Engineer: The target is a polymerase nucleotidyl transferase domain-containing protein from the Parcubacteria group.

Target sequence: MSIDLETIKRKIAENKEYLLKTYGVEEIGVFGSFARGDQNAESDIDISVELNHDKVPVGLFEFAGMQFYLEDLLGRKVDLVTKTGIKPMIKDRILSQLVIV

Starting nanobody: QVQLQESGGGLVQAGGSLRLSCTTSGFTSSVYANSWFRQAPGEEREFVGEIMNRGDVARYADSVKGRFTISRDNAKNTFYLQMNSLKTEDTAVYYCARGSIRRGFDPSPENYDPWGQGTQVTVSS

Folding the sequences together gives this model.
Amino acid sequence: MSIDLETIKRKIAENKEYLLKTYGVEEIGVFGSFARGDQNAESDIDISVELNHDKVPVGLFEFAGMQFYLEDLLGRKVDLVTKTGIKPMIKDRILSQLVIV
Amino acid sequence: QVQLQESGGGLVQAGGSLRLSCTTSGFTSSVYANSWFRQAPGEEREFVGEIMNRGDVARYADSVKGRFTISRDNAKNTFYLQMNSLKTEDTAVYYCARGSIRRGFDPSPENYDPWGQGTQVTVSS
């Protein structure tokens, strides 16, 4: 069964409390092909997060764990970034397409 | 239910090397840590290191960094602790354990379940 933006949004929304408590996720959004609606069967899901390190310390190990958790939840590869990690040259374009969940 | 079994312990001279194995069964598909702890006589269990069951992400206690390496072989349901440049203070019972990846890093033994039975490593001078 093909996954689409609405399914991604629903699955993430159902798990926002877990993501906040476990990883300190204050905001989570979808961008890229799924946000634009031009995804195909090979498309990775592009996800942006804002983390509150004061609530839950998140290092490299936990960030990788979050990415794999989201991949299991959504059933395909996830490209996970923080907003501060988005390259400046493309940041305005990515933020303009960002769908906050 | 996940079960863990250590093997490969023994007697080794200081400066030597030893590789421990931990075989797992009852696997689930969740994301978790494959972890090593050790316990010297009269002491609490102490974290040694762990590797995520996916990818190549690992971390180590400061006391073993650069000397110990954790790896896994998913085809054999086994993960390993390669111990190099062993010191007498590495003498302990070594345990493998499963940890959940949540609430950041907390290597307290109560956050790990289940545990293996342990394997003795003795480093002689």
């Amino acid at each position: 069964m093909s996954i689409d933006l609405e399914t991604i949004k629903r699955k993430i929304a159902e798990n926002k409390e877990y993501l906040l408590k476990t990883y300190g996720v204050e905001e989570i959004g979808v961008f890229g092909s799924f946000a634009r609606g031009d995804q195909n069967a090979e498309s990775d899901i592009d996800i942006s997060v804002e983390l509150n390190h004061d609530k839950v310390p998140v290092g490299l190990f936990e960030f990788a764990g979050m990415q794999f958790y989201l991949e299991d939840l959504l059933g395909r590869k996830v490209d996970l970034v923080t907003k501060t990690g988005i390259k400046p040259m493309i940041k305005d374009r990515i933020l303009s397409q960002l769908v906050i969940v | 239910q996940v079960q863990l079994q250590e093997s490969g312990g023994g007697l080794v001279q200081a400066g030597g090397s030893l590789r421990l194995s931990c075989t797992t069964s009852g696997f689930t598909s969740s994301v978790y840590a494959n972890s090593w702890f050790r316990q010297a006589p009269g002491e609490e269990r102490e974290f040694v290191g762990e590797i995520m069951n996916r990818g190549d992400v690992a971390r180590y206690a400061d006391s073993v960094k650069g000397r110990f390496t954790i790896s896994r072989d998913n085809a054999k349901n086994t993960f390993y602790l390669q111990m190099n440049s062993l010191k007498t203070e590495d003498t302990a019972v070594y345990y493998c354990a499963r940890g959940s990846i949540r609430r950041g890093f907390d290597p307290s033994p109560e956050n790990y379940d289940p545990w293996g039975q342990g394997t003795q490593v003795t480093v002689s001078s």

Analyst: All structures and effects on binding here are computed predictions, untested by experiment.

Engineer: Numbering each chain sequentially, what does tyrosine in place of the binder's Val31 do?

Analyst: It ranks worse than the start, which remains our reference, the design to beat. Val31 in CDR1 rests against the target's Phe68, whereas the variant has no reliably modeled position on the target. The large ring may not fit where valine does.

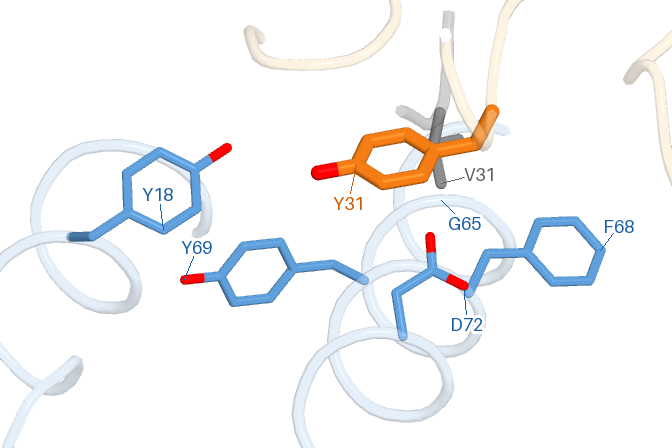
Tyrosine in place of Val31, with the old side chain gray, the new one orange, and target residues including Phe68 and Asp72 blue. Here and below, any dashes link polar atoms that lie close in one sampled model; the description keeps to bonds found in a majority of the models.

Engineer: And tryptophan in place of Arg59, in CDR2?

Analyst: That ranks far worse. Arg59 lies against the target's Phe61 and forms a salt bridge with its Glu62. Tryptophan cannot supply that charge, which may be why no convincing complex emerges.

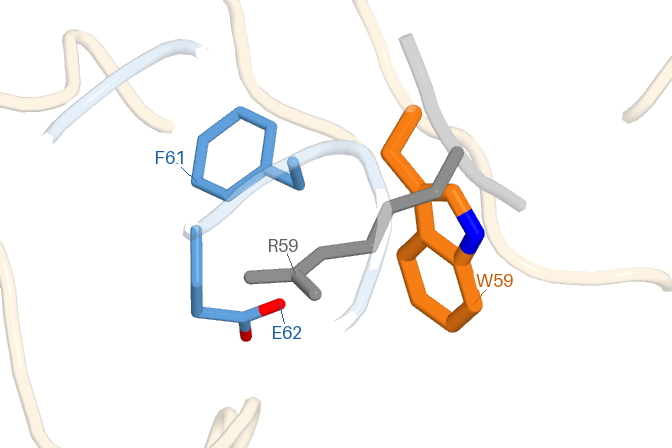
Tryptophan in place of Arg59, with the target's Phe61 and Glu62.

Engineer: What about alanine in place of Val57, together with tyrosine in place of Arg103?

Analyst: The ranking is about level, so the reference stays. In CDR2, alanine keeps valine's contact with the target's Phe61. In CDR3, tyrosine preserves the backbone hydrogen bond to the target's Thr22 and adds packing against its Tyr23, Gly24 and Val56. The extra contacts bring the pair no net gain.

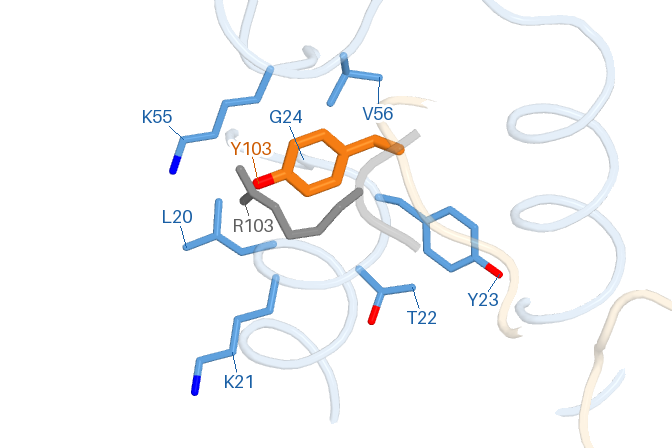
Tyrosine in place of Arg103, with the old binder laid onto the new pose near target Thr22, Tyr23, Gly24 and Val56.

Engineer: Suppose tyrosine in place of Val31 comes with alanine in place of Gly104.

Analyst: The pair ranks worse and is dropped. Gly104 in CDR3 only grazes the target's Val56, Pro57 and Glu62, while Val31 meets its Phe68. As with the tyrosine alone, the binder's placement is uncertain, so alanine offers no evident rescue.

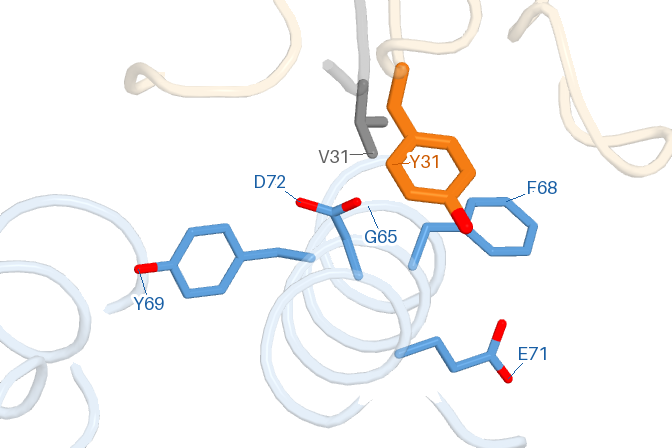
Tyrosine in place of Val31, with target residues including Phe68, Tyr69 and Asp72.

Engineer: How does glycine in place of Ser30 fare?

Analyst: It ranks far better and becomes the reference. Ser30 in CDR1 has no consistent target contact, and glycine merely brushes the target's Asp72. Elsewhere, binder Val57 gains packing against target Ala64, and binder Arg103 against target Val56. Glycine permits backbone shapes that other residues disfavor, so it may let the loops settle more closely.

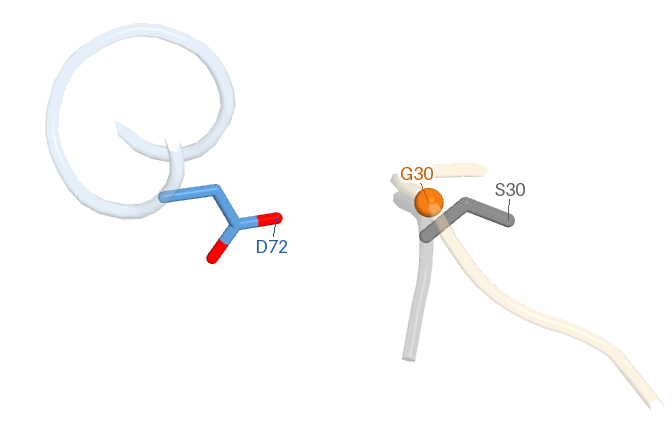
Glycine in place of Ser30, with the target's Asp72.

Engineer: With Gly30 carried forward, what about histidine in place of Phe105?

Analyst: This round ranks far worse. Either CDR3 residue makes only glancing contact with the target's Glu62, so the contacts don't explain the drop.

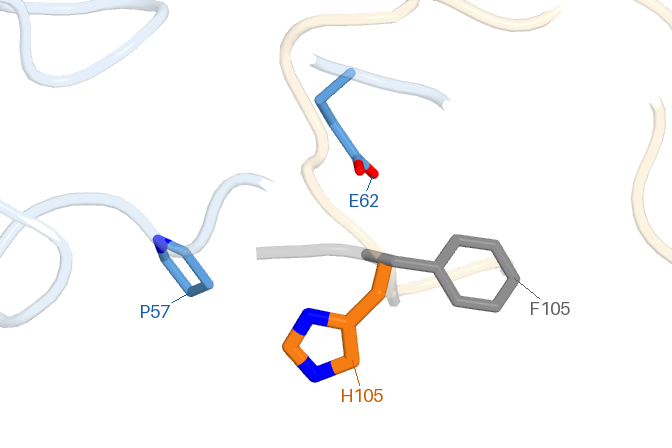
Histidine in place of Phe105, with the target's Pro57 and Glu62.

Engineer: Next, leucine in place of Ala33 and leucine in place of Asn111?

Analyst: Together they rank far worse. Ala33 in CDR1 touches the target's Phe61, while Asn111 in CDR3 has no stable contact with the target. The variant cannot be placed with confidence, and this round cannot say which substitution is responsible.

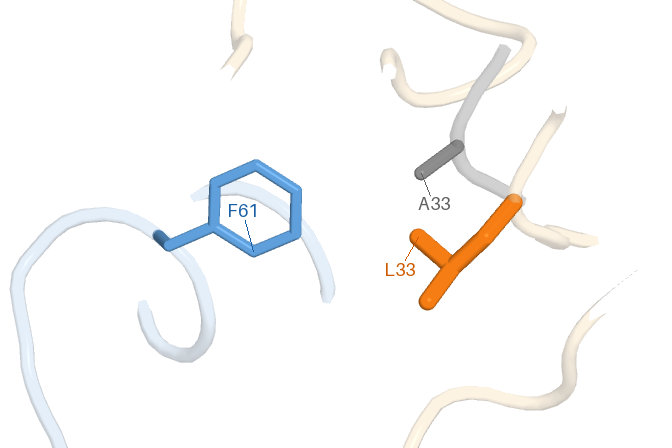
Leucine in place of Ala33, with the target's Phe61.

Engineer: What happens with threonine in place of Ile101?

Analyst: It ranks far worse. Ile101 in CDR3 sits against the target's Phe61 and Glu62, and threonine keeps only Phe61. Binder Phe105 gains a backbone hydrogen bond to target Glu62, but binder Arg103 loses its packing against target Tyr23, Gly24 and Val56. A smaller, more polar residue probably supports this loop less well.

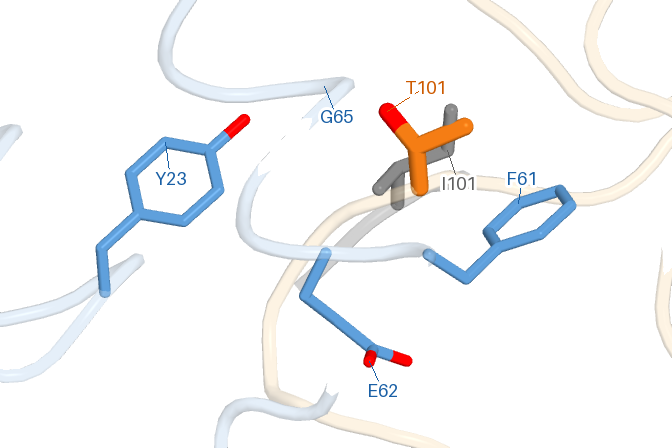
Threonine in place of Ile101, with the target's Tyr23, Phe61, Glu62 and Gly65.

Engineer: And phenylalanine in place of Met52, with threonine in place of Ala58, both in CDR2?

Analyst: The combination ranks worse, leaving the reference unchanged. Phenylalanine covers the same target residues as methionine, namely Phe61, Ala64, Gly65 and Phe68, and position 58 still just skims Phe61. However, the binder shifts. Its Arg54 trades a salt bridge with target Asp72 for one with Glu71, its Ile101 and Arg102 reach target Tyr69, and its Ala33 and Ile101 leave target Phe61. Those losses may outweigh the gains.

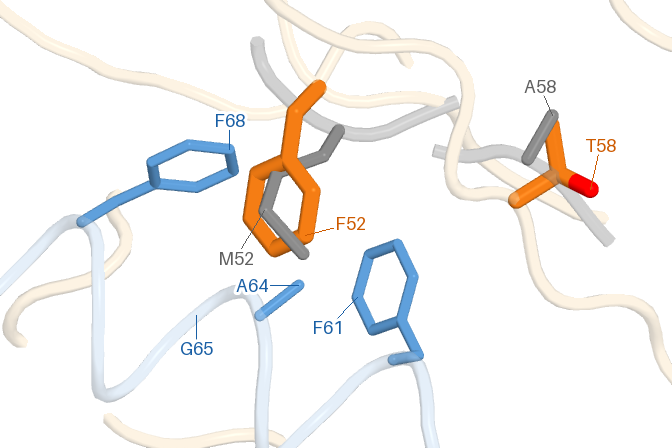
Phenylalanine in place of Met52 and threonine in place of Ala58, with the target's Phe61, Ala64, Gly65 and Phe68.

Engineer: How does tryptophan in place of Arg59 do now that Gly30 is present?

Analyst: Again it ranks far worse, with no dependable placement. Seeing this in both backgrounds suggests that arginine's combination of packing against target Phe61 and pairing with target Glu62 matters.

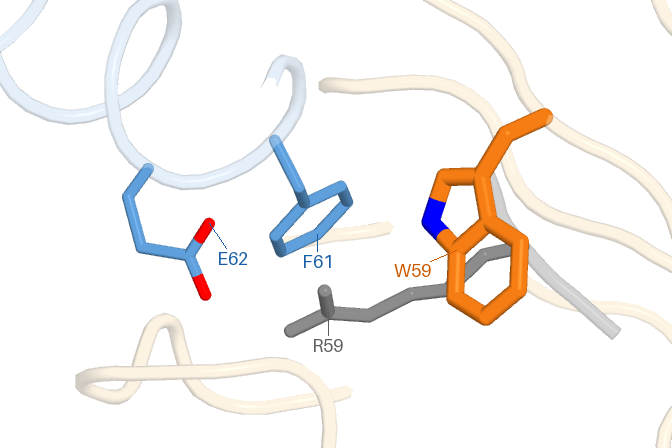
Tryptophan in place of Arg59, beside the target's Phe61 and Glu62.

Engineer: What about glutamate in place of Arg103?

Analyst: The charge reversal ranks far worse. Arg103 makes a backbone hydrogen bond with the target's Thr22 and lies along its Thr22, Tyr23, Gly24 and Val56. Glutamate hardly reaches the target's Lys21, Thr22 and Val56. Binder Ile101 gains target Tyr23, but binder Arg102 loses target Thr22, and binder Gly104 loses a backbone hydrogen bond to target Pro57. Since tyrosine is tolerated here in an earlier pair, lost packing or the added negative charge may matter more than the missing positive one.

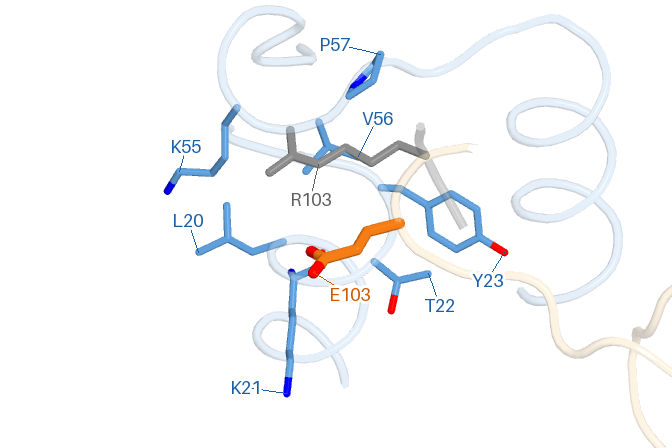
Glutamate in place of Arg103, with target residues including Lys21, Thr22 and Val56.

Engineer: And leucine in place of Ala33 by itself?

Analyst: That ranks better and is the new reference. Leucine still meets the target's Phe61, but the binder moves, perhaps to accommodate the larger hydrophobic side chain. Its Ile101 leaves target Phe61 and Glu62 for Tyr69 and a backbone hydrogen bond to Tyr18. Its Phe105 picks up target Thr22 as its Arg102 lets go. The earlier double leucine result therefore points to the substitution at 111, alone or in combination.

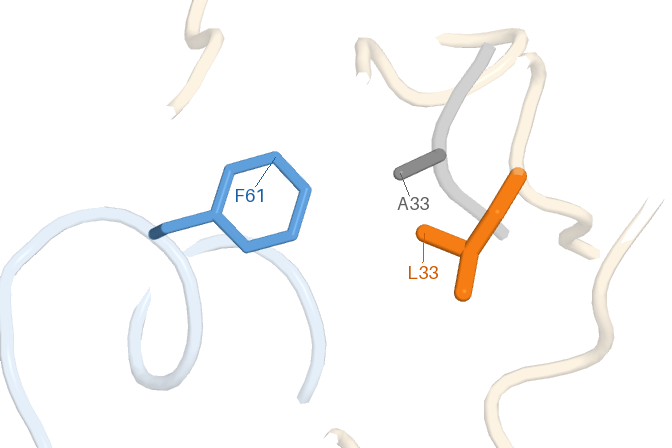
Leucine in place of Ala33, beside the target's Phe61.

Engineer: Keeping Gly30 and Leu33, what does tryptophan in place of Arg54 do?

Analyst: It ranks far worse. Arg54 in CDR2 leans on the target's Phe68 and forms a salt bridge with its Asp72. With tryptophan, no trustworthy arrangement appears, plausibly because a bulky neutral ring cannot replace that charge pair.

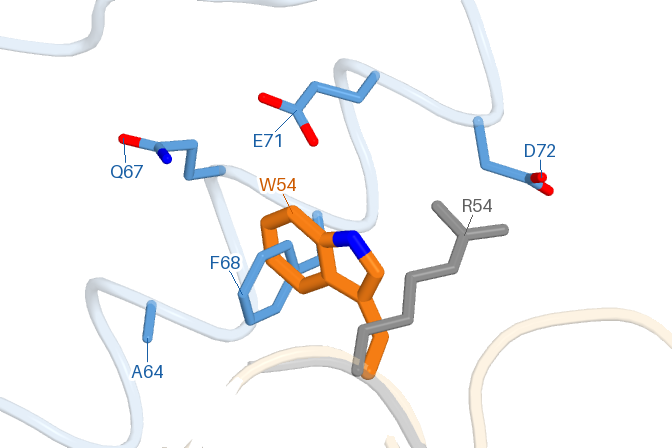
Tryptophan in place of Arg54, with the variant laid onto the earlier pose near target Phe68, Glu71 and Asp72.

Engineer: What of glutamate in place of Arg54, plus asparagine in place of Phe105?

Analyst: This variant ranks worse and is set aside. It docks differently, with Glu54 forming salt bridges to the target's Arg36 and Arg93 and a hydrogen bond to its Gln97. Phe105 in the reference nestles against the target's Thr22, Tyr23, Phe61 and Glu62, whereas asparagine finds no lasting contact. Repulsion from target Asp72 and lost aromatic packing could both contribute.

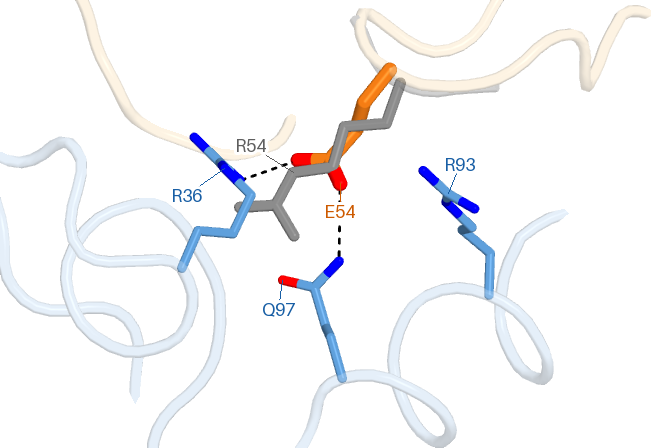
Glutamate in place of Arg54, with the old binder laid onto the new pose near target Arg36, Arg93 and Gln97.

Engineer: On this reference, how do phenylalanine in place of Met52 and threonine in place of Ala58 fare?

Analyst: They rank better, and both are carried forward. Phenylalanine keeps the target's Phe61, Gly65 and Phe68 but not its Ala64, while position 58 still only grazes Phe61. Binder Val31 gains target Asp72, and binder Val57 gains target Phe68. This pair ranks worse with Ala33, so Leu33 seems to seat the binder in a way that suits it.

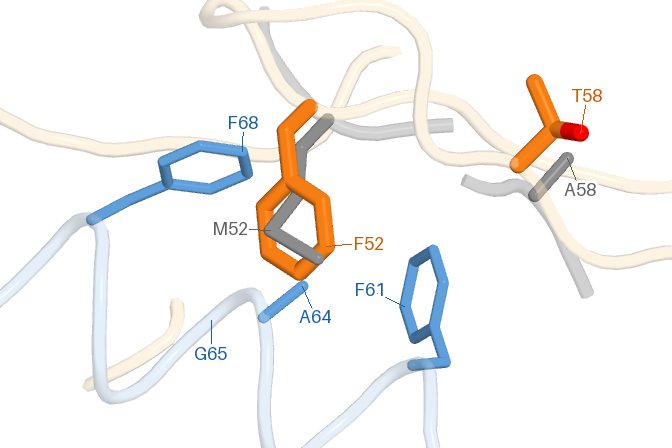
Phenylalanine in place of Met52 and threonine in place of Ala58, beside the target's Phe61, Ala64, Gly65 and Phe68.

Engineer: And methionine in place of Phe52, leaving Thr58?

Analyst: That ranks far worse, so Phe52 stays. Methionine touches the same target residues, Phe61, Gly65 and Phe68, yet the binder shifts. Its Val31 swaps target Asp72 for Tyr69, its Glu50 loses target Phe61, and its Ile101 gains target Tyr23 but loses the hydrogen bond to Tyr18. This isolates a benefit from phenylalanine, whose rigid ring may steady the arrangement.

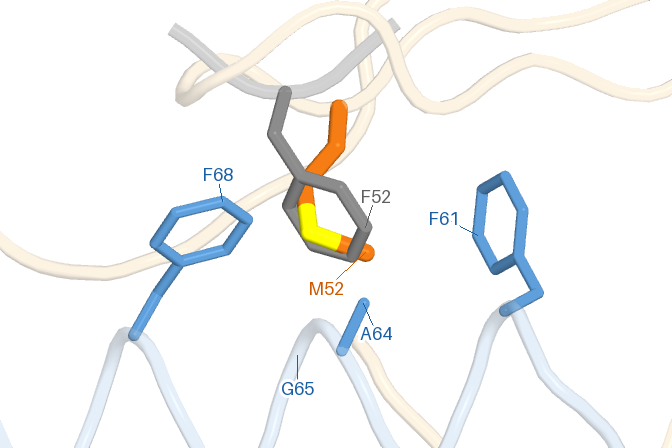
Methionine in place of Phe52, with the target's Phe61, Ala64, Gly65 and Phe68.

Engineer: Which design comes out best overall?

Analyst: The one carrying Gly30, Leu33, Phe52 and Thr58. It ranks far better than the start, and its interface is confidently predicted.

Its sequence: QVQLQESGGGLVQAGGSLRLSCTTSGFTSGVYLNSWFRQAPGEEREFVGEIFNRGDVTRYADSVKGRFTISRDNAKNTFYLQMNSLKTEDTAVYYCARGSIRRGFDPSPENYDPWGQGTQVTVSS

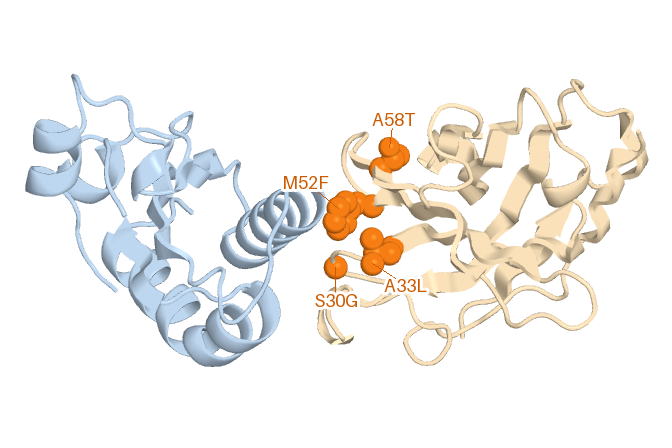
The whole final complex, with the target pale blue, the binder pale orange, and side chains that differ from the start as orange spheres.

Engineer: So what does this target want from a binder?

Analyst: The predictions favor hydrophobic cover over the target's helical Phe61 and Phe68. The binder's Phe52 and Val57 span both, with its Leu33 on the former and its compact Val31 on the latter. Phe52 is favored with Leu33 present, and Thr58 has no demonstrated benefit of its own. Binder arginines at 54 and 59 add packing and pair with target Asp72 and Glu62, respectively. Glycine is preferred at binder position 30, probably for loop shape.

In CDR3, the favored design sets Ile101 and Arg102 against the target's Tyr18 and Tyr69, and Phe105 against its Thr22, Tyr23, Phe61 and Glu62. In the backgrounds tried, the predictions disfavor replacing the binder's salt-bridging arginines, or giving it tyrosine at 31, smaller polar residues at 101 or 105, glutamate at 103, or leucine at 111 alongside Leu33.